Engineer: The target is a bacterial DUF6378 domain-containing protein, possibly just one domain of it: MDKNGILDKAKTIINGERQGTYGNAEDNFTSIAAFWSTYLNTSIDSTDVANMMILMKVARNSSGVYKDDNYIDICGYAALGGEIAANTTKKEDDINEE

The starting minibinder is: SEEEYRRLLREFEELSKKAGRARRLFLEAYAILQSAKERGDEPLAEKARKAYVTYADILEHYVEEQMRLLSEIRKAAKELEEEEEEQ

The two are predicted to dock like this:
């Protein structure tokens, strides 16, 4: 599978059945982050959850068995995490604009 | 129902504890792996790598279950809201 195919599949997955209702991915990561923060007694936000998903896929790649799904999932979680981070940055930029 | 909503929240809470422990062990295995590689301790590095992959699999499973439960919790909360509006 080529690089365009990997990106196309990632796009389908993040917009597909696993992520099938509007806004669920960000809401899910926010909820998970809130509970993790409470039980681990440390500050975890939704982008931390997205980054953890990426790290889990990187760990699987280190097992020595290549699977397209691992890289496809990394692209998907990176896109979700980037969107969440960009929304946070836009709020900060709105405050700083003069 | 309210009882179903509370039961689902309790399940999510317990699963979150398991996921939190798995997250901690995952990160610890990663730290040990990096330290072992820096020291050239190949036996420890291989053991840490195996643990790192194992905890990654465990954590992914728990997070997938957390996302499934959140979908059920949202549904139960919406049903409870509708019941309250009918009163």
């Amino acid at each position: 599978m080529d690089k365009n195919g990997i990106l196309d599949k990632a796009k389908t997955i993040i917009n597909g059945e696993r992520q099938g209702t509007y806004g669920n991915a960000e809401d899910n990561f926010t909820s998970i982050a809130a509970f993790w923060s409470t039980y681990l007694n440390t500050s975890i936000d939704s982008t931390d959850v997205a980054n953890m998903m990426i790290l889990m896929k990187v760990a699987r790649n280190s097992s020595g068995v290549y699977k397209d799904d691992n890289y496809i999932d990394i692209c998907g979680y990176a896109a979700l995490g980037g969107e969440i981070a960009a929304n946070t940055t836009k709020k900060e930029d709105d405050i700083n604009e003069e | 129902s309210e009882e179903e909503y509370r039961r689902l929240l309790r399940e999510f809470e317990e699963l979150s504890k398991k996921a939190g422990r798995a997250r901690r062990l995952f990160l610890e295995a990663y730290a040990i792996l990096q330290s072992a590689k820096e020291r050239g301790d190949e036996p420890l590095a291989e053991k840490a790598r195996k643990a790192y992959v194992t905890y990654a699999d465990i954590l992914e499973h728990y997070v997938e279950e957390q996302m499934r439960l959140l979908s059920e919790i949202r549904k139960a909360a919406k049903e409870l809201e509708e019941e309250e509006e009918e009163q």

Analyst: All structures and effects on binding described here are computed predictions, not laboratory measurements.

Engineer: What does E13V do? E13, in the binder's first helix, lies against the target's F35 and Y39 and hydrogen-bonds to the tyrosine.

Analyst: The design ranks about the same, so the starting sequence remains the template, the best design so far and the basis for the next. Valine touches both rings without the hydrogen bond, which suggests that bond adds little.

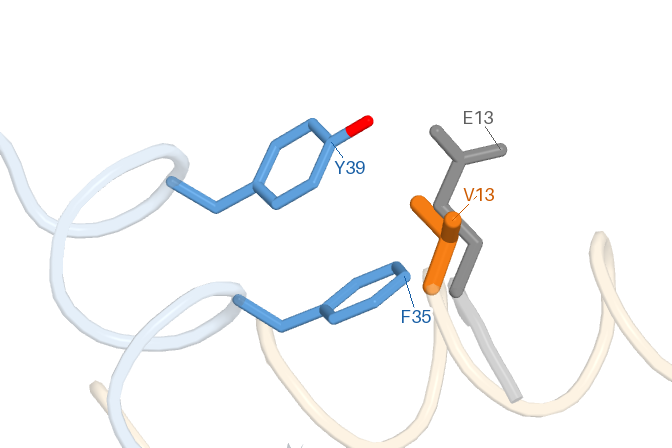
Binder E13V beside target F35 and Y39, with the old side chain in gray, the new one in orange and target residues in blue. The close-ups each come from a single predicted structure, whose polar contacts are dashed; the discussion ignores those that don't recur across predictions.

Engineer: In the second helix, binder M67 rests on target N28. How does M67L fare?

Analyst: The modelled interaction is essentially unchanged, and methionine stays. Leucine reaches target Y22 and I32 as well as N28, but the wider contact brings no evident benefit.

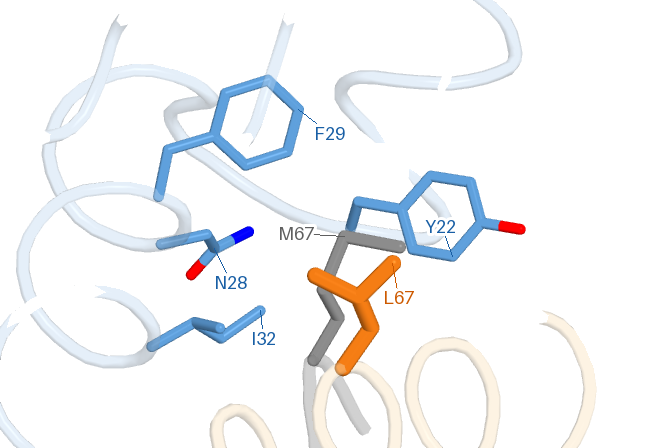
Binder M67L with target Y22, N28, F29 and I32.

Engineer: Its neighbour, binder Q66, sits against target I32. What about Q66F?

Analyst: That ranks worse. The binder can no longer be placed on the target with confidence, so there are no new contacts to interpret. A rigid, bulky ring may not fit where the flexible, polar glutamine does.

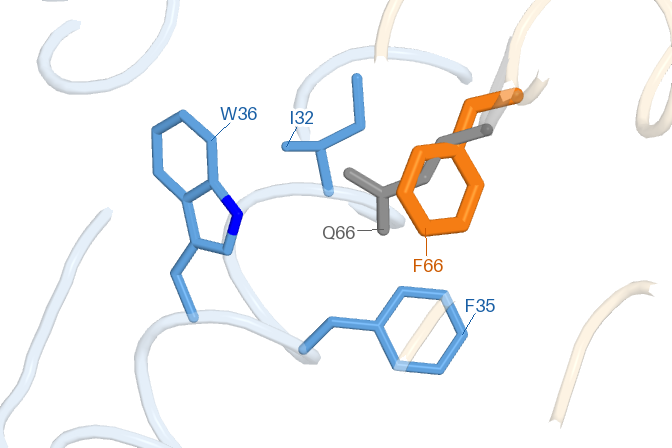
Binder Q66F with target I32, F35 and W36.

Engineer: Earlier in that helix, binder Y52 contacts target A59. What happens with Y52W?

Analyst: The modelled interaction gets much stronger, and this design becomes the template. Tryptophan covers target V58 along with A59, while binder R49 gains contact with target S62, and binder M67 with target Y22. The larger ring probably buries more of the nonpolar patch beneath it.

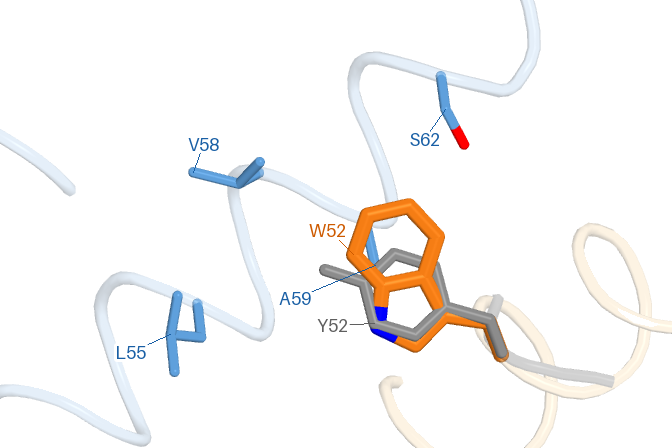
Binder Y52W with target L55, V58, A59 and S62.

Engineer: Binder S16, in the first helix, nestles against target F35 and Y39. How does S16G compare?

Analyst: It ranks far worse, so the template keeps serine. Glycine loses the packing against both rings and only grazes target W36. In these surroundings, removing the side chain may leave a gap that nothing else makes up for.

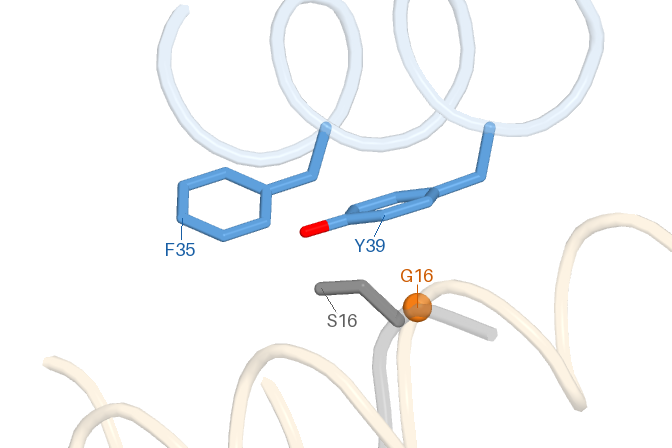
Binder S16G beside target F35 and Y39.

Engineer: R74K changes a second-helix binder arginine that hydrogen-bonds to target N28. What is the result?

Analyst: The modelled interaction weakens, and arginine stays. Lysine merely brushes target D27 and N28, although binder M67 picks up target F29 and I32. Since the charge is preserved, arginine's reach and hydrogen-bonding geometry are likely what matter.

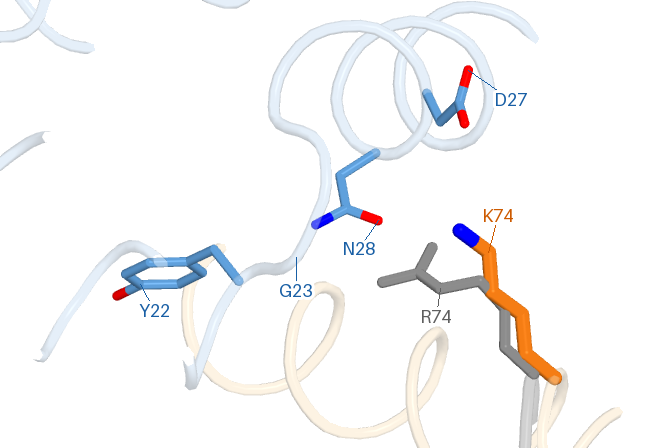
Binder R74K with target Y22, G23, D27 and N28.

Engineer: Binder R24, in the first helix, has no consistent contact with the target. And R24L?

Analyst: The ranking hardly moves, and the replacement is not kept. Leucine meets target L40, while a hydrogen bond that the template makes between binder Q66 and target W36 disappears. These changes may offset each other, or both may be minor.

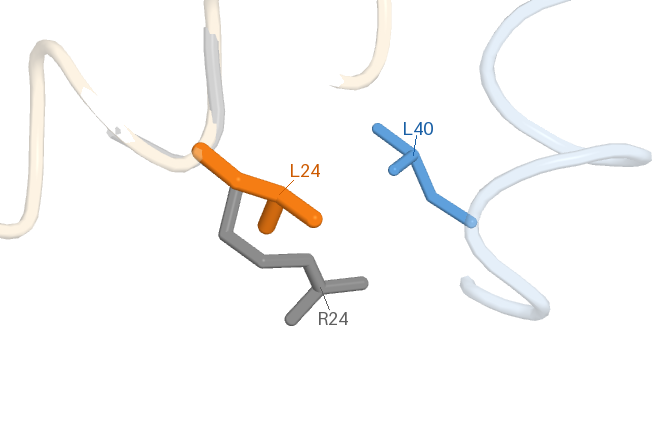
Binder R24L beside target L40.

Engineer: One helical turn back, binder G20 lightly touches target W36 and L40. What does G20Y do?

Analyst: This design ranks worse and is set aside. Tyrosine rests on target L40, but binder S16 loses target F35, binder W52 loses target V58, and binder Q66 loses its bond to target W36. Such scattered losses suggest the big ring shifts the binder's seating.

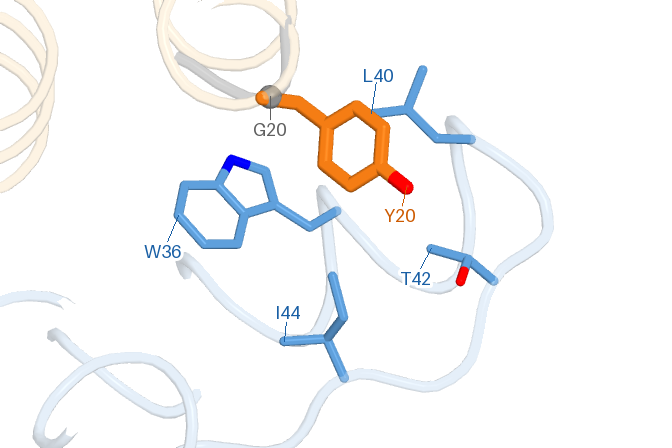
Binder G20Y with target W36, L40, T42 and I44.

Engineer: And G20A, at that same glycine near target W36 and L40?

Analyst: It ranks better, so A20 joins W52 in the template. Alanine contacts target L40, and binder L59 now reaches target M52. A methyl group probably fills a space too tight for tyrosine, and alanine also favors a helix. Binder Q66 again loses its bond to target W36, so that bond appears dispensable.

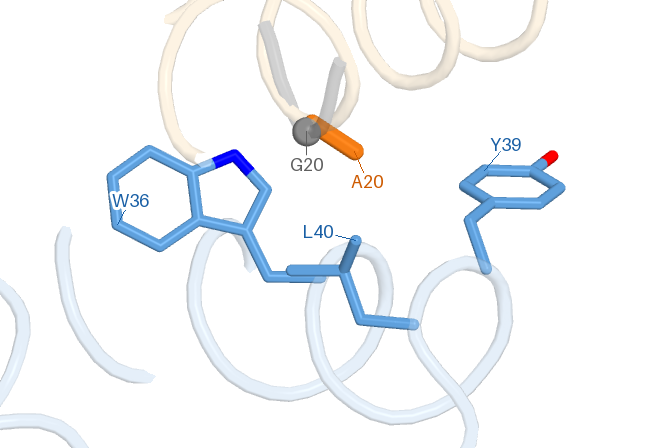
Binder G20A with target W36, Y39 and L40.

Engineer: Binder L59, in the second helix, now lies against target W36, M52 and M56. How does L59G fare?

Analyst: The modelled interaction gets weaker, and leucine is retained. Glycine keeps only a faint touch on target M56. Binder E60 shifts from target M56 to M53, and binder R49 and W52 lose their packing on target S62 and V58, respectively. The likely cost is a cavity in the hydrophobic centre of the interface.

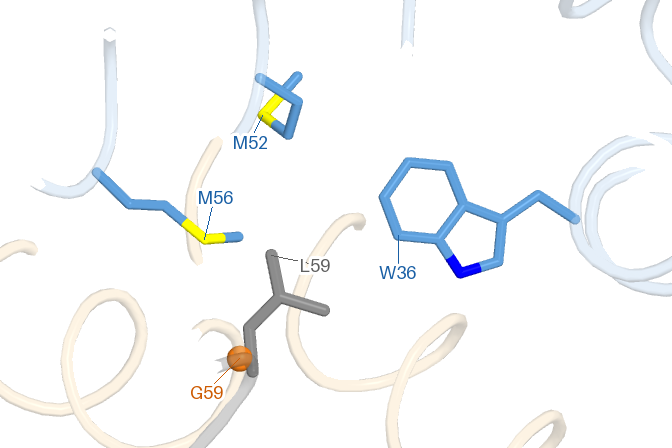
Binder L59G with target W36, M52 and M56.

Engineer: Binder W52 covers target V58 and A59. What if W52Y restores the original residue?

Analyst: The design ranks worse, so tryptophan stays. Tyrosine holds target A59 but not V58. Contacts elsewhere rearrange, with binder V53 gaining target S63, for example, while binder R49 loses its packing on target S62. Both directions of this replacement point to the value of the larger ring.

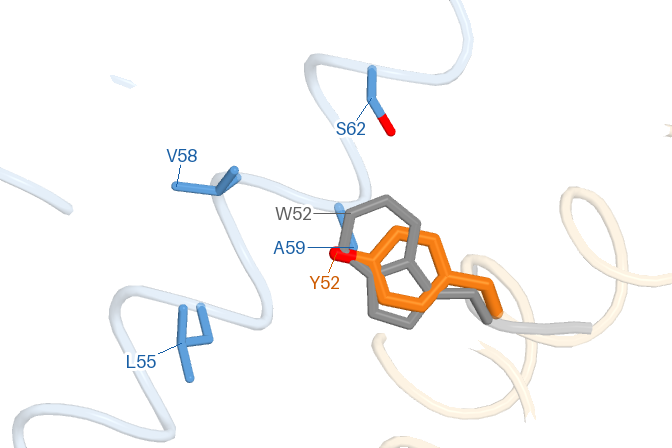
Binder W52Y with target L55, V58, A59 and S62.

Engineer: What about S16G, A19S, R21D and E84A together? In the binder's first helix, S16 contacts target F35 and Y39, and A19 grazes target W36. Binder R21 and, in the second helix, E84 have no stable target partner.

Analyst: The modelled interaction gets stronger, and all four enter the template. Binder S19 presses against target W36 and hydrogen-bonds to it. Binder G16 skims target F35 and W36, binder D21 skims target Y39, and binder A84 makes no lasting contact. Target F35 trades binder F12 for E13 and K17, and binder A20 settles against target W36, while binder E64 and M67 lose target Y22.

Because S16G alone ranks far worse on an earlier template, context evidently matters. The new serine, perhaps with binder A20, may compensate for the missing side chain, but no single replacement can be credited.

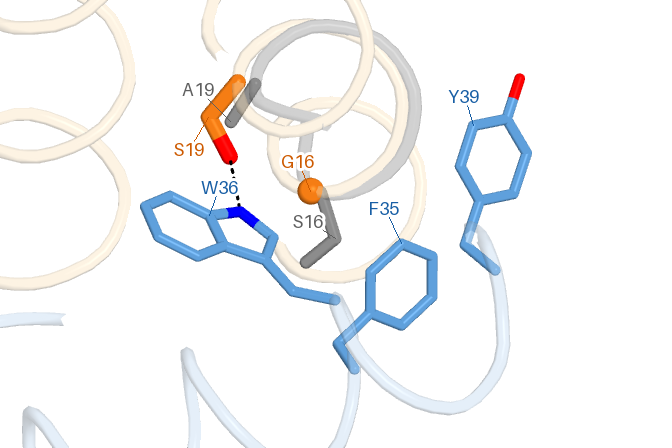
Binder S16G and A19S with target F35, W36 and Y39.

Engineer: R68E reverses a charge in the binder's second helix, at a position without regular target contact. What follows?

Analyst: There is no appreciable change in rank, and the template stands. Glutamate does not engage the target either, which probably explains why the charge matters so little.

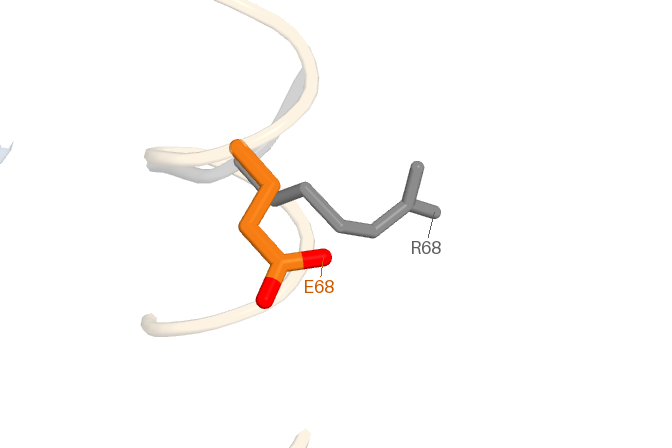
Binder R68E, with no target residue near enough to draw.

Engineer: Another design combines F12K, E13H, E60L and R74N. In the first helix, binder F12 contacts target S31 and I32, and binder E13 contacts target F35. In the second, binder E60 lies on target M56 and forms salt bridges with target K57 and R60, while binder R74 touches target N24 and hydrogen-bonds to N28. How does it rank?

Analyst: Far worse, and none of it is kept. The prediction gives no reliable placement for the binder. Removing the salt bridges, shortening the arginine and putting a charge beside a nonpolar residue could all contribute, but their effects cannot be separated.

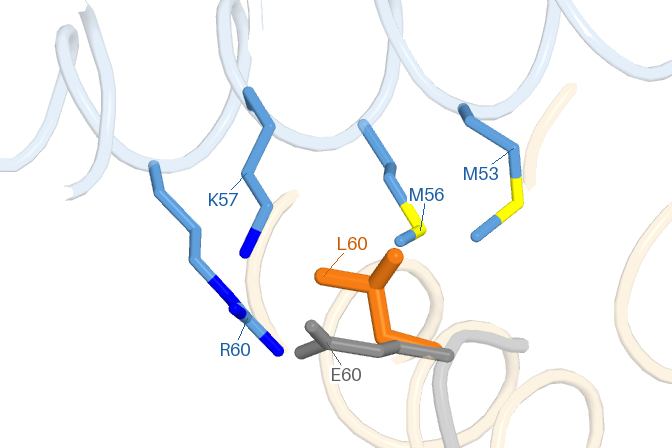
Binder E60L, overlaid on the earlier design's pose, with target M53, M56, K57 and R60.

Engineer: What does F12Y do alone, adding a hydroxyl to the binder ring that rests on target S31 and I32?

Analyst: The modelled interaction holds roughly steady, and phenylalanine remains. Tyrosine makes only glancing contact with target S31, I32 and F35, so close packing here seems not to be essential.

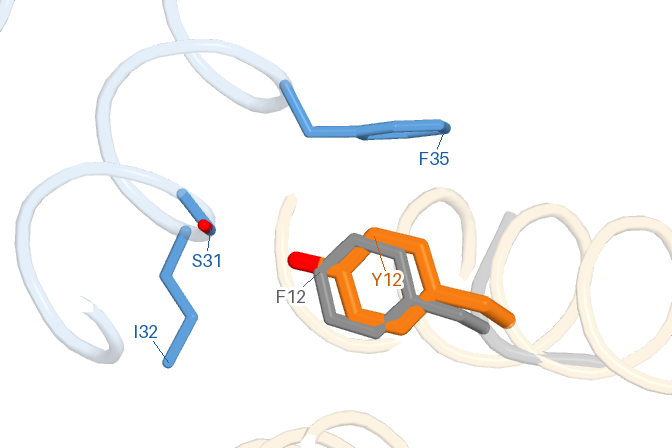
Binder F12Y with target S31, I32 and F35.

Engineer: Binder E13 now leans on target F35 alone. How does E13V fare on this template?

Analyst: It again ranks about level and is not adopted. Valine keeps that contact, binder F12 gains target F35, and binder A20 loses target W36. The position apparently has little need for a negative charge.

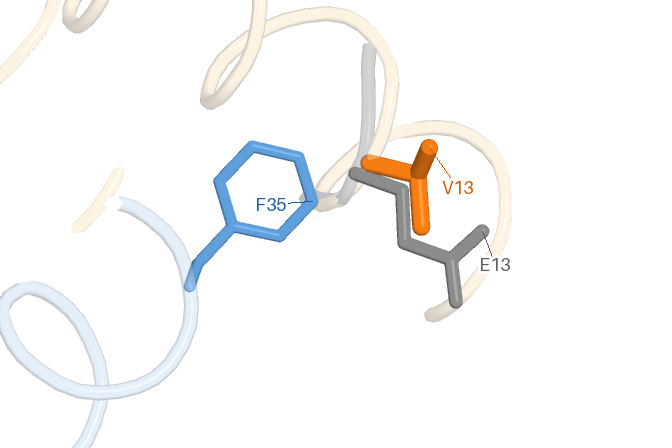
Binder E13V beside target F35.

Engineer: Consider F12Y, E13A, R23L and L59G together. Binder F12 touches target S31 and I32, and binder E13 touches target F35. Binder R23, in the first helix, stretches across target W36, L40, I44 and M52, and binder L59 meets target W36, M52 and M56. What happens?

Analyst: A weaker modelled interaction results, leaving the template as it is. Binder Y12 hydrogen-bonds to target S31 and, like binder A13, contacts target F35. Binder L23 exchanges target I44 for M56, binder G59 scarcely reaches target M56, and binder F26 loses target M52. L59G is a plausible cause, since it also ranks worse alone, though the other replacements may contribute.

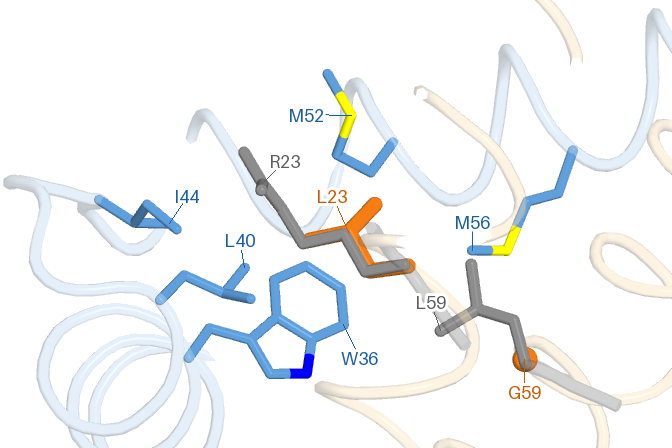
Binder R23L and L59G with target W36, L40, I44, M52 and M56.

Engineer: Which design is best overall?

Analyst: The one carrying S16G, A19S, G20A, R21D, Y52W and E84A. It ranks far better than the start, and its interface is predicted with confidence: SEEEYRRLLREFEELGKKSADARRLFLEAYAILQSAKERGDEPLAEKARKAWVTYADILEHYVEEQMRLLSEIRKAAKELEEEAEEQ

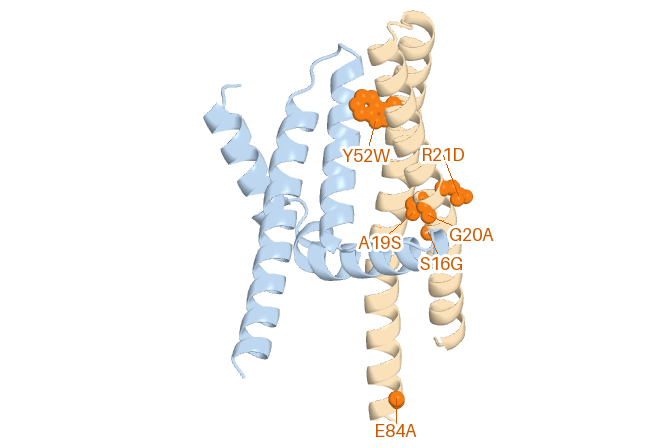
The whole final complex, with the target in pale blue, the binder in pale orange and side chains that differ from the start as orange spheres.

Engineer: What does this target want from a binder?

Analyst: The predictions favor two helices covering the target's nonpolar surface around W36, L40, M52 and M56, out to V58 and A59. The clearest preferences in the binder are a broad tryptophan ring at 52, a small alanine at 20 and a space-filling leucine at 59. Binder R23, F26 and V63 also cover this surface, though no design isolates their roles. Binder S19 offers target W36 a hydrogen bond, but is supported only as part of a combination.

Around that core, the predictions favor keeping binder Q66 against target I32 and binder R74 within hydrogen-bonding reach of target N28. Acidic residues at binder 57 and 60 complement the target's basic K57 and R60, although that evidence is less direct. Binder positions 13, 24, 67 and 68 tolerate the single replacements tried, and 12 accepts tyrosine.

The predictions argue against bulky aromatics at binder 20 or 66, lysine at 74, glycine at 59, and glycine at 16 without accompanying changes nearby. They favor side chains sized to the available space, since extra contacts alone do not ensure a better rank.